# Design review: a minibinder for a Hydromonas duriensis protein

The target is a putative Zn-binding protein involved in type VI secretion, from Hydromonas duriensis.

Target sequence: MSYPVARLGDTSDHGGKIITASPTFNVGDVPVARIGDILDCTEHGQNPIVSSLVPQSQTMGQALAHVGSKTACGATITTGCETFKIG

Starting minibinder: MVKYRIEFHFENTVIDLEVEGMPEKAKRELLKFFKDFKQFLKSGGLLKKLKRVEVEVEEEEDEEIEKVVEEIINYVKSLQ

The two are predicted to dock like this:
């Protein structure tokens, strides 16, 4: 299965937006989110993305976040770039 | 109208996309992917050897889209 990469501004099932991302890797001119980047969760405030199902897909040594990635507060990232998927 | 699903199978991961709509729109999306894919490959993504590319055509075929796919494959092979 392949999962759209997550990027700055993508959302979760708790609401909110990803507010940090890679300084160097963009997809569709939007910075790509990684493990460690921050979801500003509507319900729980700022907390990091902590899981990846595709940890081998990395930029500068950090795994990419994707649709299905979890955050520390238990949110699941639900939006991403449909034209660039990892699996 | 076209609808292409393209999967680049590497030893350790898959990178894929779906482009659809009018051929010129779908081609623009594929070229944007190629730009992003080149950047991903250069940034040290942990991609191993490319094993195969699968192309699924669900609507009409388009020669220019297929030429761009071949260009991507050749680029990846040049990096080994």

All structures and mutation effects described here are inferred from computational predictions of the complex, and none is measured.

## The second strand and its neighbors

The first design makes the mutation E18K in the binder's second strand, where Glu18 only grazes target Thr83. It ranks about level with the starting sequence, which remains the parent, the best design so far and the base for further mutations. Lys18 brushes target Glu82 and Thr83, so probably neither side chain contributes much.

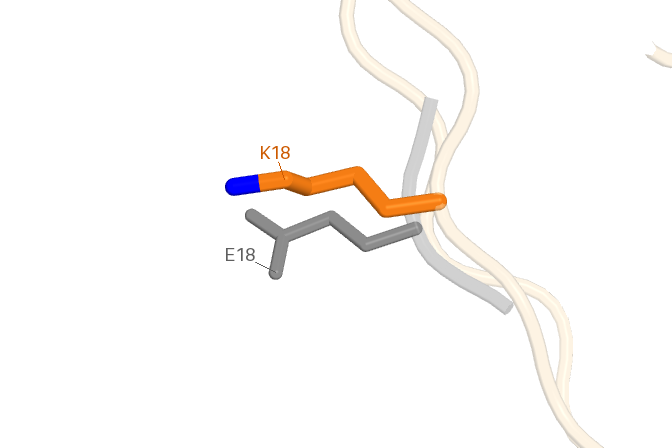
E18K, with no target residue near enough to draw; close-ups show the old side chain in gray, the new one in orange and target residues in blue. Dashes in these pictures mark polar contacts in a single prediction; a bond that most other predictions lack is treated as absent in the text.

N12E and Q39L come together. Binder Asn12, in a loop, has a backbone hydrogen bond to target Gln56, while Gln39, in the binder's first helix, bonds to the backbone of target Thr24 and rests against Phe25. The pair ranks worse and is dropped. Leu39 keeps the Phe25 contact without the hydrogen bond, Glu12 only skims target Gln56 and Gly87, and binder Thr13 stops packing against Gln56. Lost hydrogen bonds may be the cost, but neither mutation is isolated.

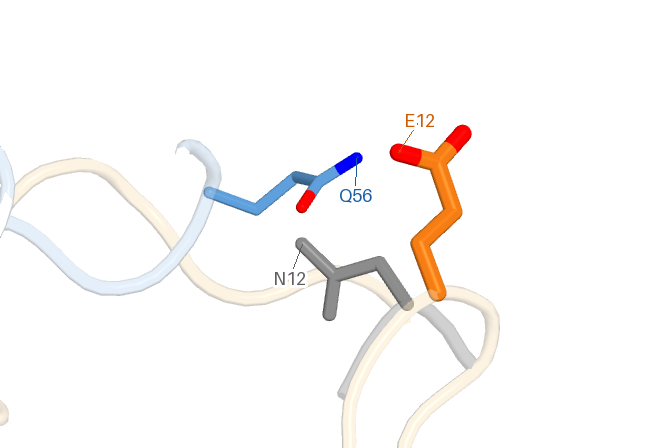
N12E beside target Gln56.

## The first helix

F37D replaces binder Phe37, which lies against target Phe84. The calculation strongly disfavors it. No reliable placement of the binder emerges, plausibly because a carboxylate is a poor partner for an aromatic surface.

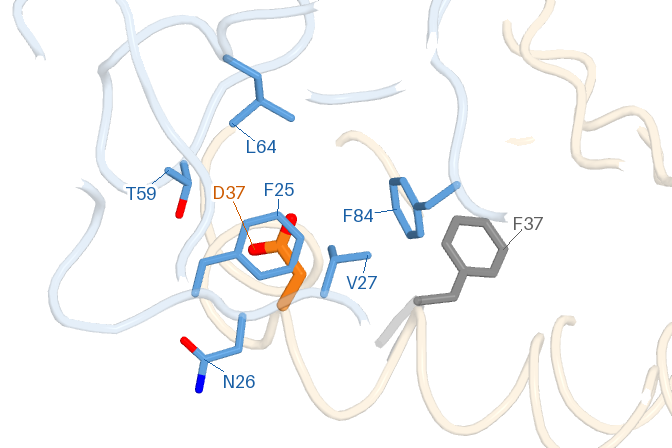
F37D laid onto the parent's pose, with target residues including Phe25, Val27 and Phe84.

Binder Phe40 sits among target Phe25, Ser57, Leu64 and Phe84, and F40I trades its ring for a branched chain. This design ranks far worse than the parent. The complex is too uncertain to read contacts from, but hydrophobicity alone appears insufficient here.

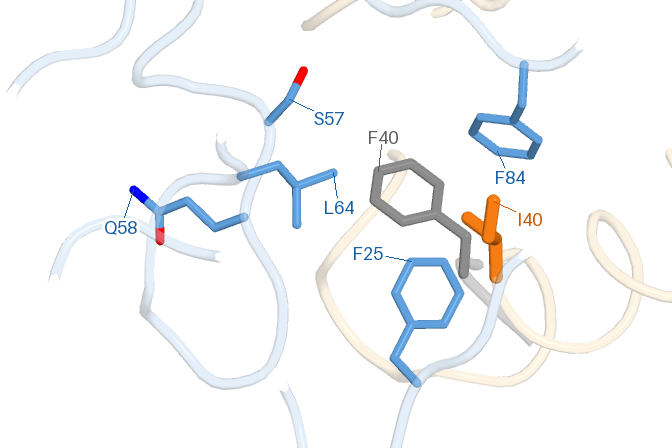
F40I among target Phe25, Ser57, Leu64 and Phe84.

F40A cuts the side chain in that same pocket back to a methyl group. The modelled interaction gets much weaker. Again the binder has no dependable position; alanine, like isoleucine, probably cannot fill the space of a flat ring.

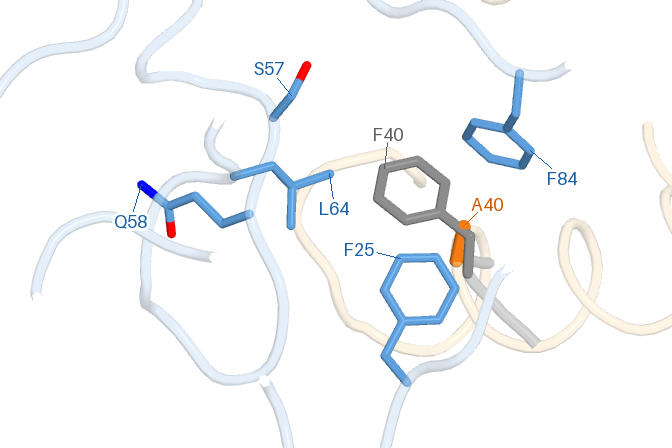
F40A with target Phe25, Ser57, Leu64 and Phe84 around it.

D36L changes binder Asp36, which touches target Val27 and Phe84 and hydrogen-bonds to the Gly28 backbone. It is predicted to destabilize the complex severely. The docking becomes uncertain, perhaps because leucine, though similar in size, cannot accept that hydrogen bond.

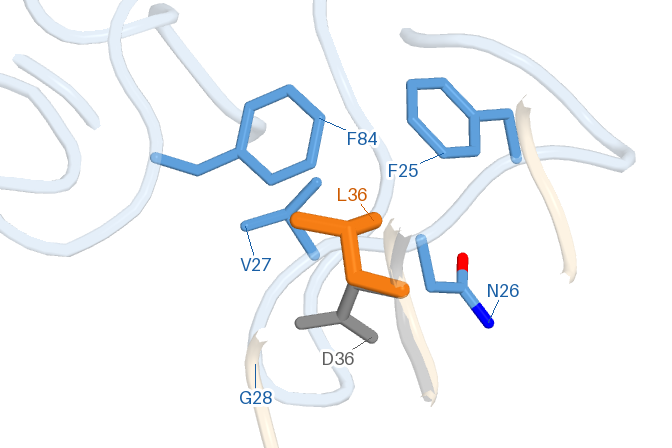
D36L laid onto the parent's pose, near target Val27, Gly28 and Phe84.

F37W enlarges the binder ring that meets target Phe84. The design falls far below the parent in rank, with no trustworthy arrangement of the chains. Since both aspartate and tryptophan fare badly, this position may need phenylalanine's size as well as its nonpolar character.

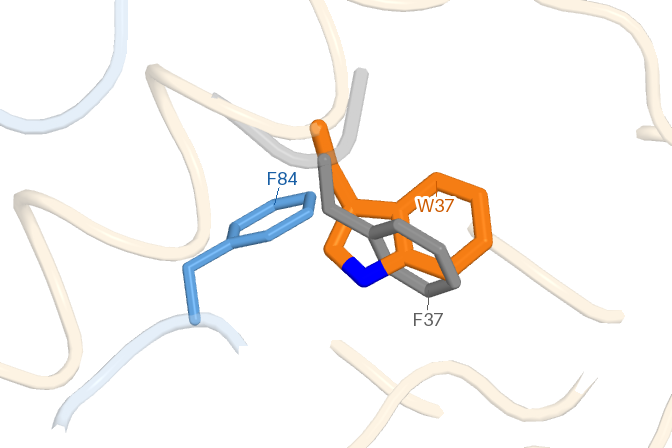
F37W next to target Phe84.

## The strand, the helix and the loop beyond it

E18R puts arginine where binder Glu18 lightly touches target Thr83. The mutation is predicted to be very harmful, and the binding mode is unresolved. The contacts do not explain this, nor does charge reversal alone, since lysine is predicted to be harmless.

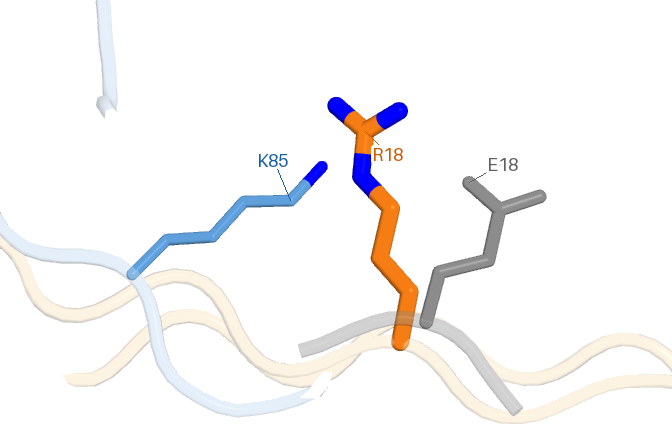
E18R laid onto the parent's pose, with target Lys85.

The next design combines D16W with F40T. Binder Asp16 hydrogen-bonds to target Ser2, lies against Lys85 and pairs with its backbone; binder Phe40 fills the pocket by target Phe25 and Phe84. The combination is heavily disfavored and yields no credible complex. Losing Phe40 could be enough, so the effect of Trp16 is unknown.

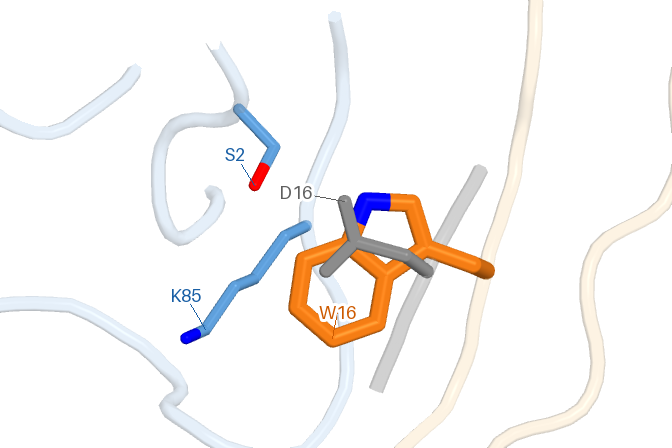
D16W beside target Ser2 and Lys85.

L46R alters the loop after the binder's first helix, where Leu46 leans on target Gln56 and Gln58. The modelled interaction gets weaker. Arg46 hardly meets either glutamine, and binder Thr13 loses its packing with Gln56. New contacts, from binder Val14 to target Gly87 and binder Ser43 to target Thr59, apparently do not compensate.

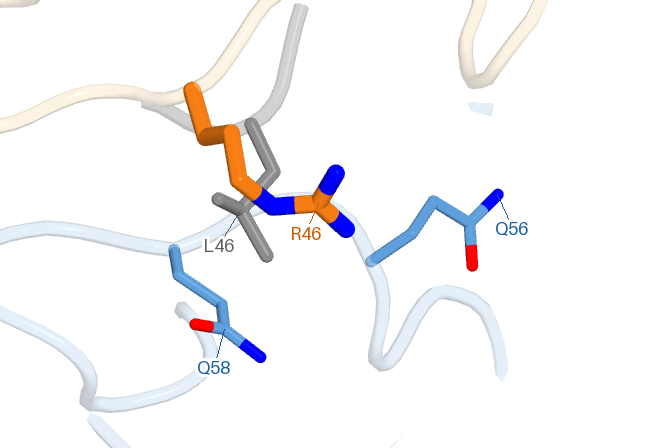
L46R with target Gln56 and Gln58.

Q39W and F40V change adjacent binder helix residues, both touching target Phe25, with Gln39 also bonded to the target's Thr24 backbone. Together they rank far worse. No contacts can be assigned with confidence. The result fits the other Phe40 replacements, although Trp39 may contribute.

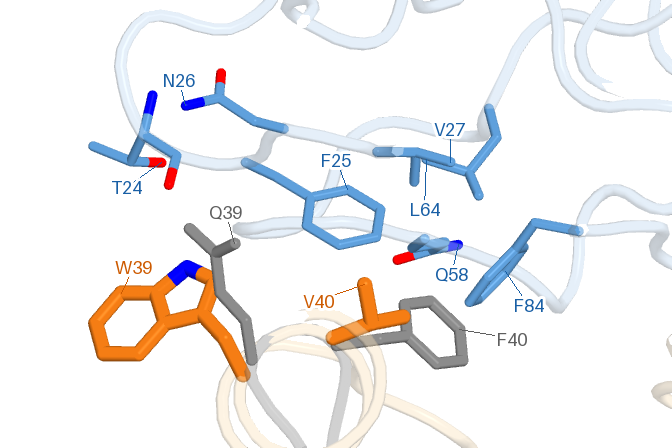
F40V and Q39W laid onto the parent's pose, near target Thr24, Phe25, Leu64 and Phe84.

L46T puts a short, polar side chain where binder Leu46 covers target Gln56 and Gln58. A large destabilization is predicted. Thr46 only grazes them, the binder shifts, and its Asp16 no longer packs against target Lys85. Taken with L46R, this suggests that leucine's nonpolar bulk helps seat the loop.

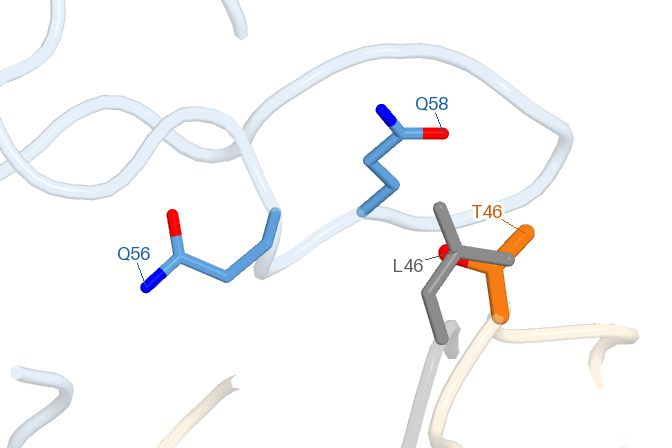
L46T with target Gln56 and Gln58.

## Along the target loop from Gln56 to Met60

T13Q lengthens binder Thr13, a strand residue that contacts target Gln56 and hydrogen-bonds to the Gly87 backbone. The design ranks far better and becomes the parent. Gln13 lies against target Gln56 and Ser57 and hydrogen-bonds to Ser57, probably thanks to its longer reach. Binder Val14 and Lys32 also gain packing with target Gly87 and Gly28, respectively.

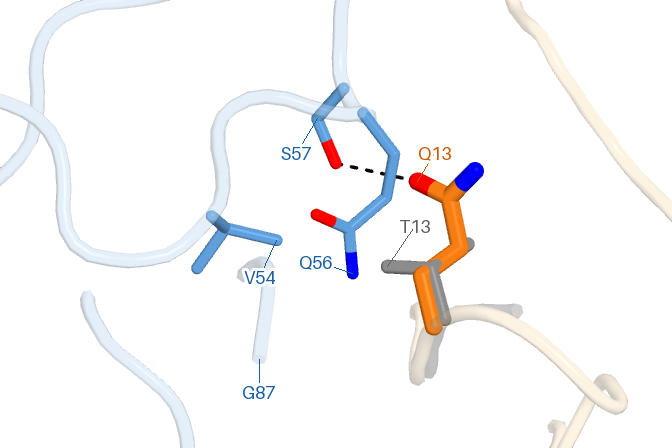
T13Q among target Val54, Gln56, Ser57 and Gly87.

G44N adds a side chain to the binder's loop, where Gly44 scarcely reaches target Gln58. The calculation favors it, and it joins T13Q in the parent. Asn44 hydrogen-bonds to the target's Gln56 backbone and rests on Gln58. These gains seem to outweigh a lost contact between binder Leu17 and target Thr83.

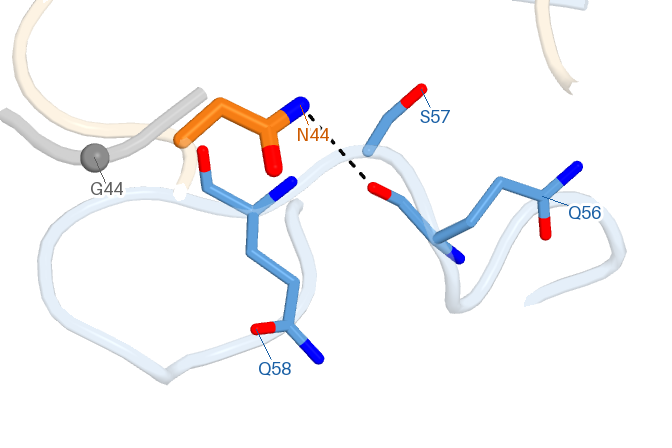
G44N beside target Gln56, Ser57 and Gln58.

Q13T is paired with D36Y. In this parent, binder Gln13 hydrogen-bonds to target Ser57 and the Gln56 backbone, while binder Asp36 touches target Val27 and bonds to the Gly28 backbone. The modelled interaction weakens sharply, leaving the binder's position in doubt. Both mutations are plausible causes: one undoes a favored change, and the other removes the aspartate, as D36L does.

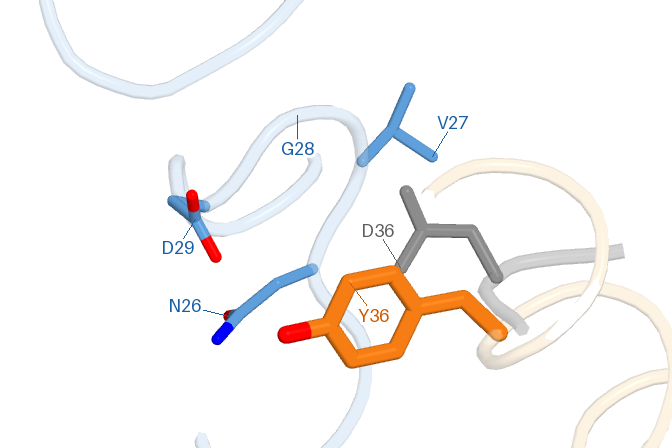
D36Y laid onto the parent's pose, with target Asn26, Val27, Gly28 and Asp29.

S43E changes the end of the binder's first helix, where Ser43 nestles against target Thr59 and Met60, hydrogen-bonding to the former and pairing backbones with the latter. It ranks far below the parent. Glu43 holds no consistent contact, and the binder moves: its Phe10 meets target Thr59 and Met60, its Gln13 trades target Ser57 for the Met60 backbone, and its Asn12 and Val14 lose contacts. A longer, charged side chain probably does not fit this close approach.

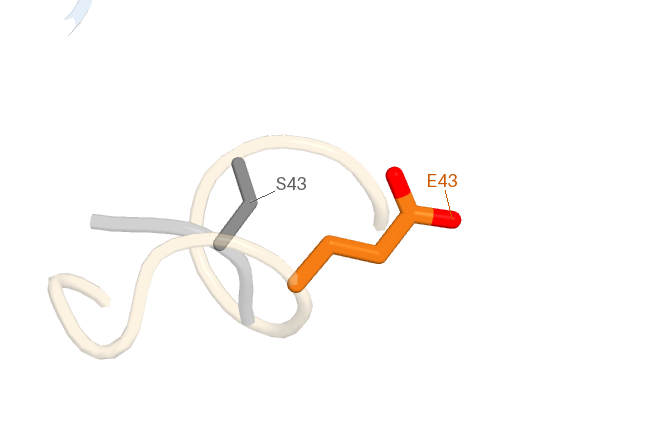
S43E with the parent binder laid onto the new pose and no target residue near enough to draw.

## The strand against the target's C-terminus

D16E and L17T change neighbors in the binder's second strand. Asp16 hydrogen-bonds to target Ser2 and the Lys85 backbone, and Leu17 touches target Phe84. The pair is predicted to stabilize the complex and is carried forward. Glu16 keeps both bonds and adds packing with Ser2 and Lys85, while Thr17 exchanges the Phe84 contact for a hydrogen bond to the target's Thr83 backbone. Either mutation, or both, could account for the gain.

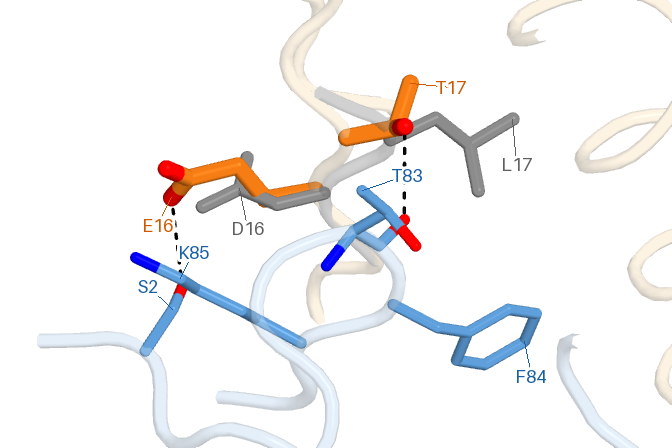
D16E and L17T with target Ser2, Thr83, Phe84 and Lys85.

## The whole interface

The best design carries T13Q, D16E, L17T and G44N. It ranks far better than the start, and its interface is predicted with confidence.

Final sequence: MVKYRIEFHFENQVIETEVEGMPEKAKRELLKFFKDFKQFLKSNGLLKKLKRVEVEVEEEEDEEIEKVVEEIINYVKSLQ

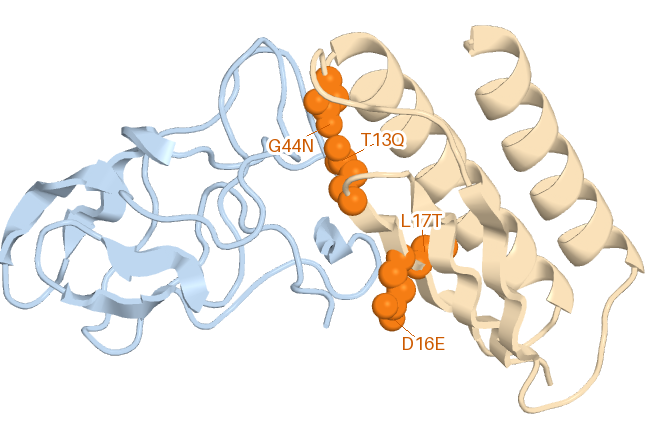
The final complex, with the target in pale blue, the binder in pale orange and side chains that differ from the start as orange spheres.

The predictions favor a helix that brings Phe33, Phe37 and Phe40 to target Phe84, with binder Phe40 also reaching target Phe25, Ser57 and Leu64. Beside them, binder Asp36 supplies a hydrogen-bond acceptor for the target's Gly28 backbone. The binder's strand pairs with target Gly87 and Lys85 through the backbones of positions 14 and 16, and Glu16 and Thr17 are favored together.

Along the target loop from Gln56 to Met60, the calculation prefers neutral hydrogen-bonding side chains on the binder: a long amide at 13, a small serine at 43 and asparagine at 44, backed by nonpolar Leu46.

The predictions argue against replacing binder Phe37 or Phe40, even with the other hydrophobic residues tried, and against removing Asp36. They also disfavor glutamate at 43, polar or charged residues at 46, N12E combined with Q39L, and arginine at 18, although lysine is tolerated there.